Engineer: Which surface of the target does the binder cover?

Analyst: It covers a largely strand-built face, with adjoining loops, of an ATP synthase F1 delta/epsilon subunit N-terminal domain-containing protein from a Candidatus Kaiserbacteria bacterium. All structures and binding outcomes here are computational predictions, not experimental measurements.

Engineer: The target sequence is: MRCVISSPTNTDTYATLRSVILPTVRGTEQVLSGHAEYITRIDSGDVRLEAEDGTVEAVPVHNAICWVSAGEVRIIL

The starting antibody Fv, numbered sequentially along each chain, is: VH: EVQLVQSGAEVKKPGSSVKVSCKASGYGSDLALLHWVRQAPGQSLEWIGYIDSDEGEADYNQKFKNRATLTVDNPTNTAYMELSSLRSEDTAFYYCVNRNVVKYYWGQGTLVTVSS VL: DIQLTQSPSTLSASVGDRVTITCRASESINFYNAYRFTWFQQKPGKAPKLLMYATSKLQSGVPSRFSGSGSGTEFTLTISSLQPDDFATYYCQQRWNDKWSFGQGTKVEVK

Predicted starting complex, target first:
């Protein structure tokens, strides 16, 4: 699965992910491949990007909208 | 774990073109964002560009934008870097590089020699 | 495109020395892009080896004598006590809009 983090001036793409963990306003949400479509919001926290080999990067985000669709997580800053 | 195997060394004349292949094996179905980097002998690393294998879209270092072409053949899981209008300054090792969040997987490198 | 300039280009040092390498970006790298800043080590005839990522995080298997810091336009790699295995060329790298750039390299050689 993929995660794309976008702002008006910058786009970063993370490919070949096993999971994305979102620190949403409703609580921590894990997104796996095949996850149903939904939209949520992140106030502040770390988005955790897990590669297929178990390697994790934590990316801090603030005031973002998250859209999960078709095996992709879009994080709009 | 991804393994990247590149085509063999090439000797080219100035003004010609070279096409280097990079075949990904192991875990490869979501192998997006394959980068190309070169290094002339004894010189610094130089980023050429990347290709997104899912979209077939490429983006380039401005230095190479008019001479480099990056493509993928998804059925064979093979990427290609073509460099045209070759000059002696293009003599270098050319690497394909895959990045997995924080890990970097390098191809073995392809020496391209440009001489008359 | 963001240009990275390393200093010094060559550094002569002895085993046991504290070594500091600086990498300066042509544009301010916001807080977000500090997580895309990387250091590589390269020895002759070998592909670059990932040393540090996210500005200050050590790659697995890298000795703790290596450390990194930085923000904005200036980033540093420090070797607290140089060892024989550390004589190599060091490159900074950044990612921005999925594009990469590399510093020109710093060769650390025997004094």
């Amino acid at each position: 699965m993929r995660c794309v983090i976008s702002s008006p001036t910058n786009t970063d793409t993370y490919a070949t992910l096993r999971s994305v963990i979102l620190p949403t306003v409703r609580g921590t949400e894990q997104v796996l491949s095949g996850h149903a479509e939904y939209i949520t919001r992140i106030d502040s926290g770390d988005v955790r990007l897990e590669a297929e080999d178990g390697t994790v990067e934590a990316v801090p985000v603030h005031n973002a909208i998250c859209w999960v669709s078709a095996g992709e997580v879009r994080i709009i800053l | 774990e991804v393994q990247l195997v590149q085509s063999g060394a090439e000797v080219k004349k100035p003004g010609s073109s070279v096409k280097v292949s990079c075949k990904a094996s192991g875990y490869g179905s979501d192998l997006a964002l394959l980068h190309w980097v070169r290094q002339a002998p004894g010189q610094s690393l130089e980023w050429i560009g990347y290709i997104d294998s899912d979209e077939g879209e490429a983006d380039y270092n401005q230095k190479f934008k008019n001479r480099a072409t990056l493509t993928v053949d998804n059925p064979t899981n093979t990427a290609y870097m073509e460099l045209s209008s070759l000059r002696s300054e293009d003599t270098a090792f050319y690497y394909c590089v895959n990045r997995n969040v924080v890990k970097y997987y390098w191809g073995q490198g392809t020496l391209v020699t440009v001489s008359s | 495109d963001i240009q990275l300039t390393q200093s010094p280009s060559t550094l002569s040092a002895s085993v046991g020395d504290r070594v500091t390498i600086t990498c300066r970006a042509s544009e301010s790298i916001n807080f977000y892009n500090a997580y895309r800043f990387t250091w590589f080590q390269q020895k002759p005839g070998k592909a670059p080896k990932l040393l540090m990522y996210a500005t200050s995080k050590l790659q697995s298997g890298v000795p703790s004598r290596f450390s990194g810091s930085g923000s904005g336009t200036e980033f540093t790699l420090t070797i607290s006590s140089l060892q024989p295995d550390d004589f190599a060329t060091y490159y900074c790298q950044q990612r921005w809009n999925d594009k990469w750039s590399f510093g020109q390299g710093t060769k650390v050689e025997v004094k």

What does heavy D52E/light Y32V do?

Analyst: Heavy Asp52 forms a salt bridge with target Arg2, and light Tyr32 packs against target Ile5 and Leu77. The variant ranks worse than its parent, the best design so far. Glu52 keeps the bridge, while Val32 only grazes target Val59, Pro60 and Leu77. Lost packing may contribute, but the substitutions cannot be judged separately.

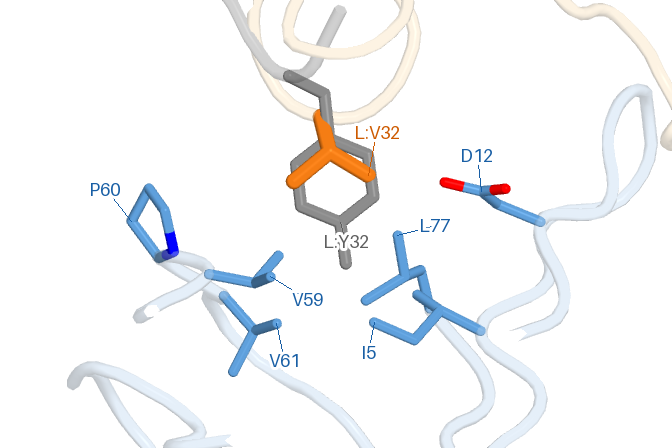
Light Y32V near target Ile5, Asp12, Val59, Pro60, Val61 and Leu77, with the old side chain gray, the new one orange and target residues blue. Here and below, any dashes link polar atoms that lie close in one sampled model; the text goes by what most predictions agree on, which may be fewer bonds.

Engineer: What about light R95Y/D98F?

Analyst: Light Arg95 brushes target Glu57. Light Asp98 lies against target Asp12, despite their like charges, and Thr13, hydrogen bonding to that threonine's side chain and backbone. Predicted affinity falls sharply, and the model cannot place the binder with confidence. Phenylalanine cannot make aspartate's hydrogen bonds, which is one possible cause.

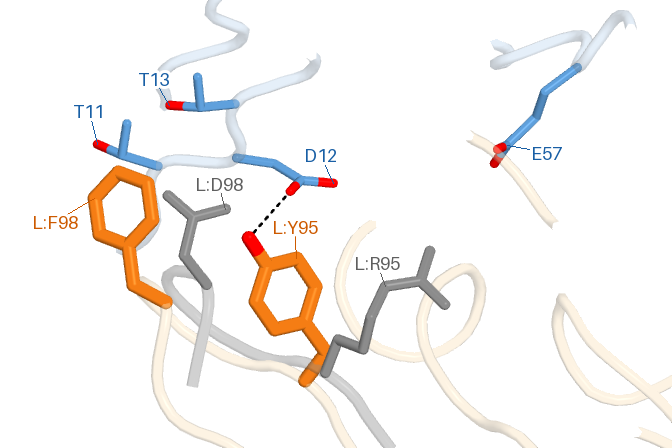
Light R95Y/D98F with target Thr11, Asp12, Thr13 and Glu57.

Engineer: Heavy Leu33, in CDR-H1, rests on target Thr13. How does L33S fare?

Analyst: It underperforms in silico. Ser33 makes only a glancing contact with target Ala15, so it is probably too short to cover the threonine as leucine does.

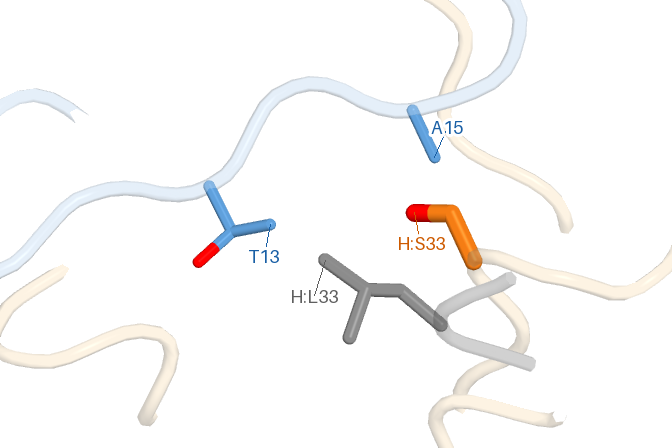
Heavy L33S beside target Thr13 and Ala15.

Engineer: And light Y32Q, at the tyrosine touching target Ile5 and Leu77?

Analyst: It is predicted to be neutral, so the parent stays. Gln32 just skims target Val59, Pro60 and Leu77, and light Phe31 loses its packing on Pro60. The tyrosine's starting contacts therefore seem dispensable, which weakens lost packing as the explanation for the valine variant.

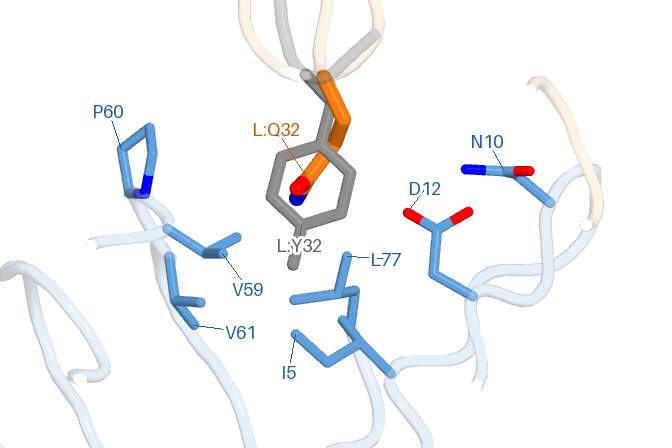
Light Y32Q among target Ile5, Asn10, Asp12, Val59, Pro60, Val61 and Leu77.

Engineer: What happens with heavy R99Y/light D98Y?

Analyst: Heavy Arg99, in CDR-H3, lightly touches target Thr13 and Tyr14, while light Asp98 holds Thr13 through hydrogen bonds. This variant ranks worse. Heavy Tyr99 hydrogen bonds to target Glu57, and heavy Asn100 and Val101 gain contacts. Light Tyr98 lies along target Thr11 to Thr13 and bonds to the Thr13 side chain, but the bond to its backbone disappears, as does light Trp96's packing on target Asn10. Those losses may outweigh the gains, though neither substitution is isolated.

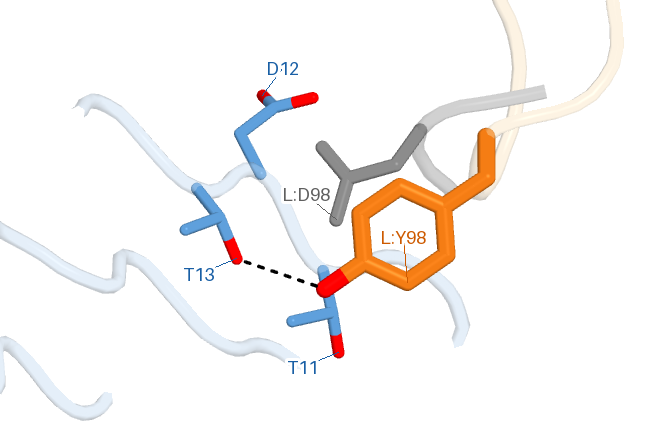
Light D98Y against target Thr11, Asp12 and Thr13.

Engineer: How about heavy L33D, replacing the leucine over target Thr13?

Analyst: It is predicted to be deleterious, and no reliable binding pose emerges. A short, charged side chain is plausibly a poor replacement for a nonpolar contact.

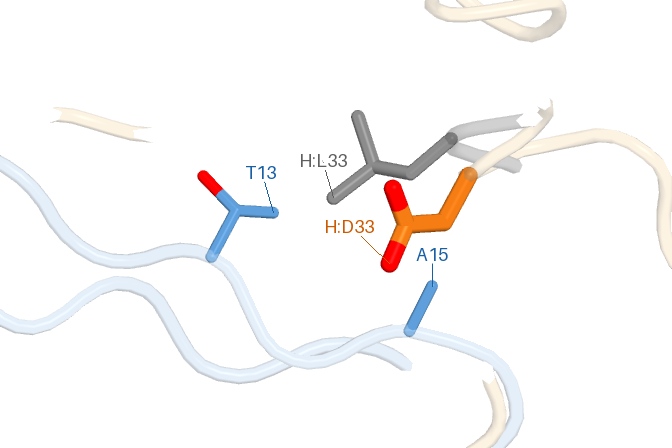
Heavy L33D near target Thr13 and Ala15.

Engineer: Heavy L33W/R99K changes that leucine along with the arginine grazing target Thr13 and Tyr14. What follows?

Analyst: Predicted affinity falls. Trp33 still packs on Thr13, while Lys99 has no stable target contact. The ring may fit less well or the arginine may be missed; the contacts do not settle it.

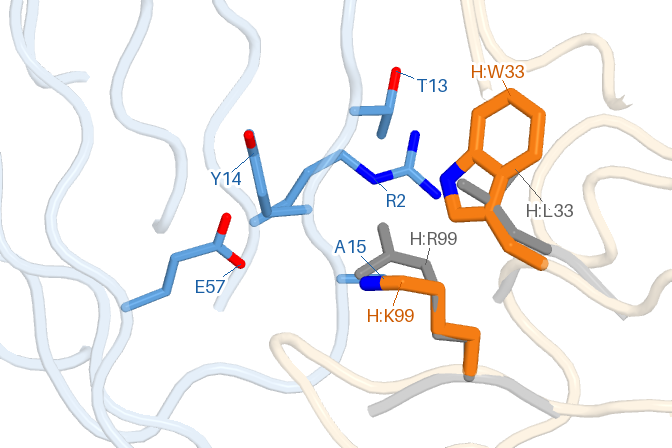
Heavy L33W/R99K with target Arg2, Thr13, Tyr14, Ala15 and Glu57.

Engineer: Heavy Lys103 packs against target Asp53 and forms a salt bridge with it. What does K103R do?

Analyst: It ranks about level with the parent and is not carried forward. Arg103 keeps the bridge and hydrogen bonds to target Thr55, but the packing on Asp53 goes. Either positive side chain appears to suit this acidic loop.

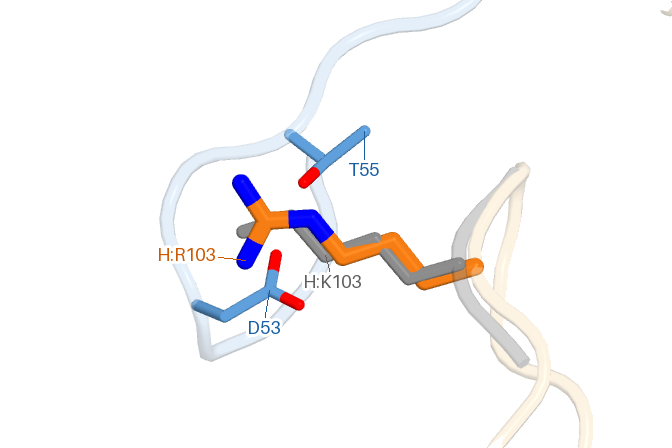
Heavy K103R beside target Asp53 and Thr55.

Engineer: And heavy V101H, where the valine sits on target Ala51 and Glu57?

Analyst: The variant underperforms in silico. His101 keeps those contacts, reaches target Tyr14, Leu17 and Leu49, and hydrogen bonds to Glu57, while light Trp96 leaves target Asn10. Burying a polar ring among hydrophobic side chains may cost more than the added contact returns.

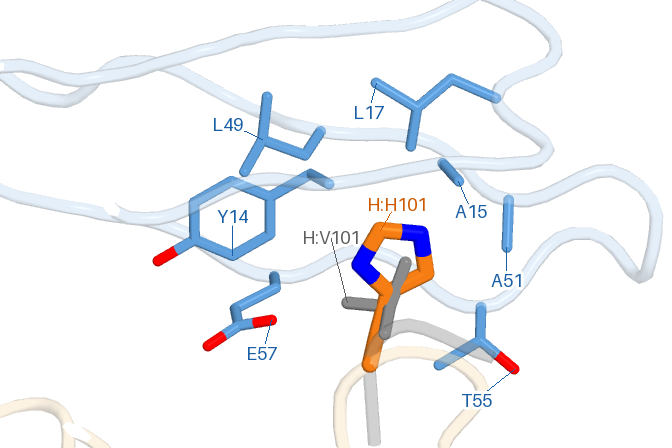
Heavy V101H among target Tyr14, Ala15, Leu17, Leu49, Ala51, Thr55 and Glu57.

Engineer: Its neighbor, heavy Val102, packs on target Glu57. How does V102F compare?

Analyst: Predicted affinity rises, and this variant becomes the parent. Phe102 spans target Tyr14, Glu57 and Val59, probably covering nonpolar surface beyond valine's reach. Heavy Tyr27 also gains hydrogen bonds to target Arg18 and the Glu52 backbone, plus packing on Asp53, so some benefit may be indirect.

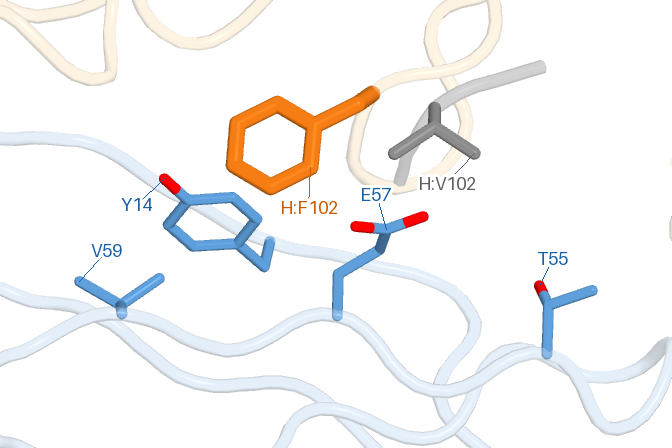
Heavy V102F with target Tyr14, Thr55, Glu57 and Val59.

Engineer: What about heavy G28I? That glycine only brushes target Thr16.

Analyst: It ranks far worse, with no trustworthy pose. So faint a contact does not explain the drop. Glycine may permit a CDR-H1 backbone shape that a branched side chain cannot adopt.

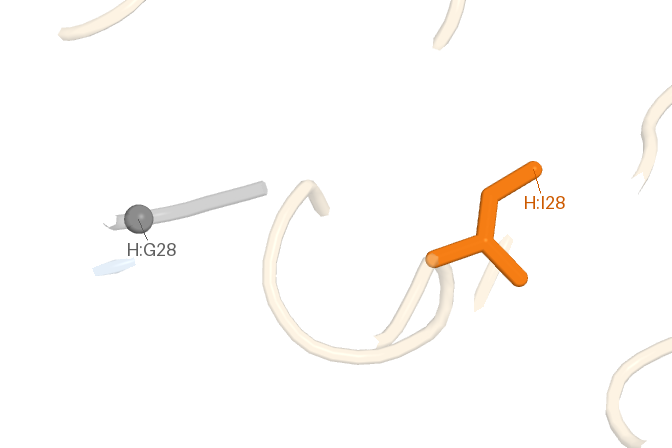
Heavy G28I laid onto the parent's pose, with no target residue close enough to be drawn.

Engineer: In the parent, light Asn33 hydrogen bonds to target Asn10. What is predicted for N33S?

Analyst: It outperforms the parent in silico and is carried forward together with heavy V102F. Ser33 has no lasting target contact, light Tyr32 comes off target Val61, and light Arg36 loses its salt bridge to target Asp12. These contacts leave the gain unexplained.

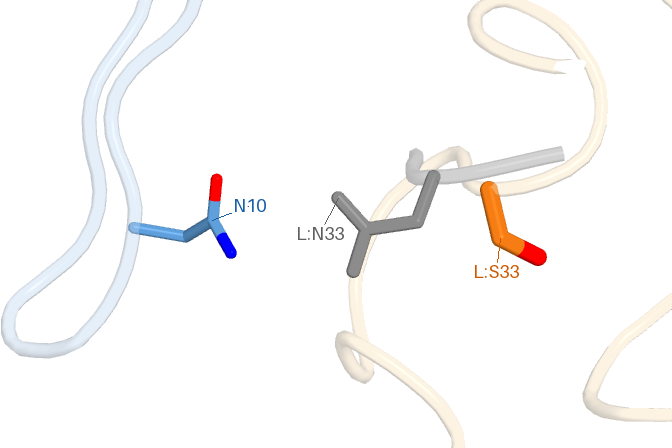
Light N33S near target Asn10.

Engineer: How does heavy F102V/K103P fare?

Analyst: Heavy Phe102 covers target Tyr14, Glu57 and Val59, and heavy Lys103 now only skims target Thr55. The pair is predicted to be deleterious. Val102 bonds through its backbone to Thr55, and Pro103 packs there. Heavy Arg99 swaps target Asp12 and Thr13 for a bridge to Glu57, heavy Val101 leaves Tyr14, and light Tyr32 gains contacts with target Ile5 and Asp12. Either the lost ring or proline's rigidity could be responsible.

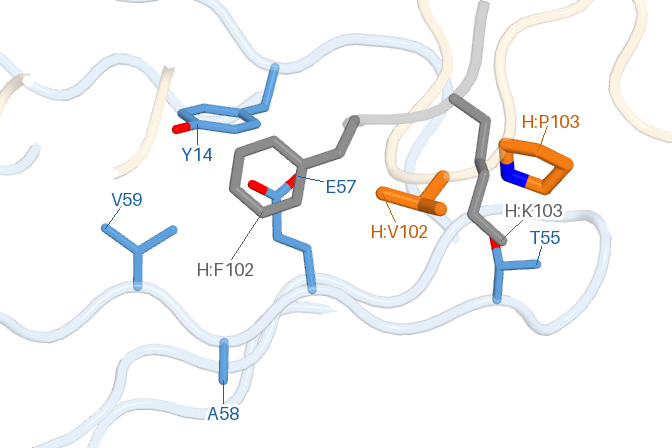
Heavy F102V/K103P with target Tyr14, Thr55, Glu57, Ala58 and Val59.

Engineer: And heavy F102V alone, taking the ring off those same target residues?

Analyst: That ranks worse too. Val102 packs only on target Glu57. Heavy Val101 and light Arg95 lose contact with target Tyr14, and light Tyr53 loses its hydrogen bond to Glu57. Valine is thus enough to lower predicted affinity without the proline, probably because it is too small here.

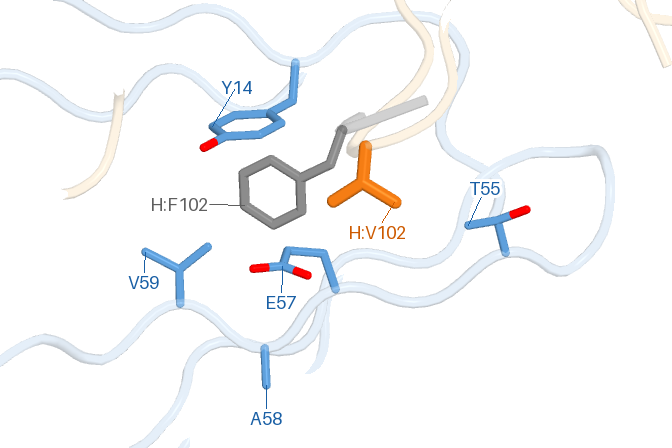
Heavy F102V beside target Tyr14, Thr55, Glu57, Ala58 and Val59.

Engineer: What does heavy Y27R/N100W do?

Analyst: Heavy Tyr27 packs on target Glu52 and Asp53 and hydrogen bonds to Arg18 and the Glu52 backbone, while heavy Asn100 grazes target Ala51. Predicted affinity is essentially unchanged, and the parent stays. Arg27 keeps the backbone bond but brings a like charge close to Arg18. Trp100 lies against target Thr16, Glu52 and Asp53, perhaps making up for the tyrosine's packing.

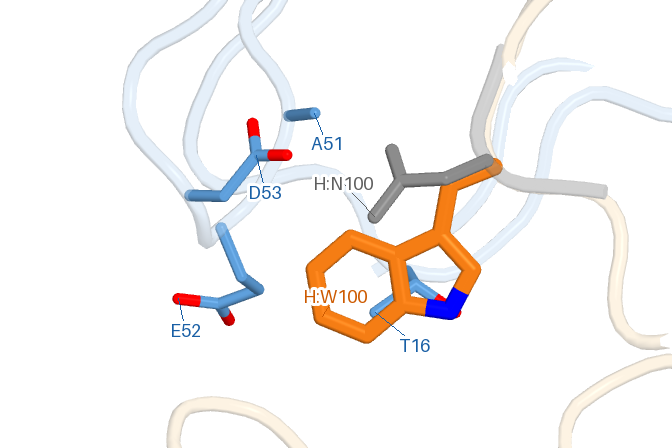
Heavy N100W with target Thr16, Ala51, Glu52 and Asp53.

Engineer: And heavy A32G/F102L?

Analyst: Heavy Ala32 lightly touches target Arg2, Ala15 and Thr16, and heavy Phe102 spans target Tyr14, Glu57 and Val59. The variant ranks better and is kept. Gly32 still skims Arg2 and Ala15, while Leu102 packs on target Thr55 and Glu57. Heavy Asp30 gains backbone hydrogen bonds with Thr16 and a salt bridge to Arg2, which heavy Asp54 gives up. Heavy Leu33 leaves Ala15, and heavy Arg99 loses its bridge to target Asp12. Glycine may let CDR-H1 settle closer, but neither substitution can take the credit alone.

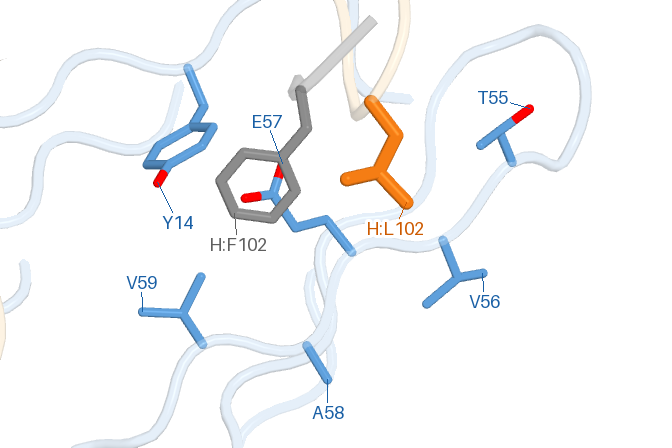
Heavy F102L near target Tyr14, Thr55, Val56, Glu57, Ala58 and Val59.

Engineer: Which design is best overall?

Analyst: That one, which differs from the start by heavy A32G/V102L and light N33S. It ranks far better than the start, and its interface is predicted with confidence. Its sequence is: VH: EVQLVQSGAEVKKPGSSVKVSCKASGYGSDLGLLHWVRQAPGQSLEWIGYIDSDEGEADYNQKFKNRATLTVDNPTNTAYMELSSLRSEDTAFYYCVNRNVLKYYWGQGTLVTVSS VL: DIQLTQSPSTLSASVGDRVTITCRASESINFYSAYRFTWFQQKPGKAPKLLMYATSKLQSGVPSRFSGSGSGTEFTLTISSLQPDDFATYYCQQRWNDKWSFGQGTKVEVK

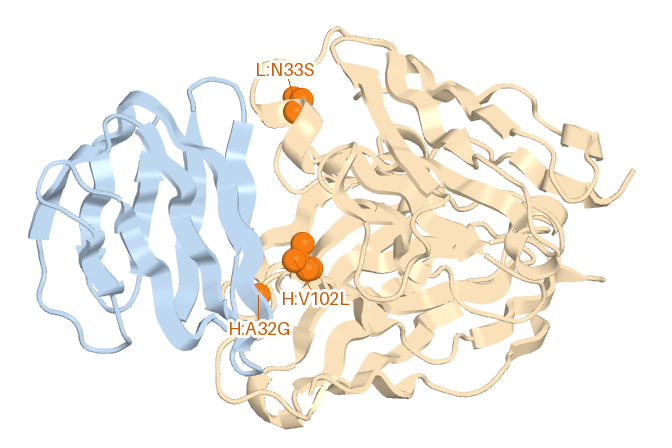
The whole final complex, with the target pale blue, the binder pale orange and side chains that differ from the start as orange spheres.

Engineer: So what does this target want from a binder?

Analyst: The predictions favor nonpolar CDR-H3 side chains along the strand around target Glu57: a compact valine at heavy 101, and something larger at heavy 102, either phenylalanine or, alongside heavy Gly32, leucine. Light Phe31, Tyr32 and Tyr35 continue the cover along that strand to target His62, although glutamine is tolerated at light 32 in the starting design.

Complementary charges surround this patch. Heavy Asp30 and Asp52 meet target Arg2, heavy Arg99 meets Glu57, and light Arg36 meets Asp12. Heavy 103 faces target Asp53, where lysine and arginine fare alike. Light Asn97 and Asp98 hydrogen bond along target Asn10 to Thr13, and the CDR-H1 backbone bonds to target Thr16 and Glu52.

The models also prefer leucine at heavy 33, glycine at heavy 28 and serine over asparagine at light 33. They disfavor serine or aspartate at heavy 33, isoleucine at heavy 28, histidine at heavy 101 and a return to valine at heavy 102. Aromatics at light 98 also call for caution, though that evidence comes only from paired substitutions.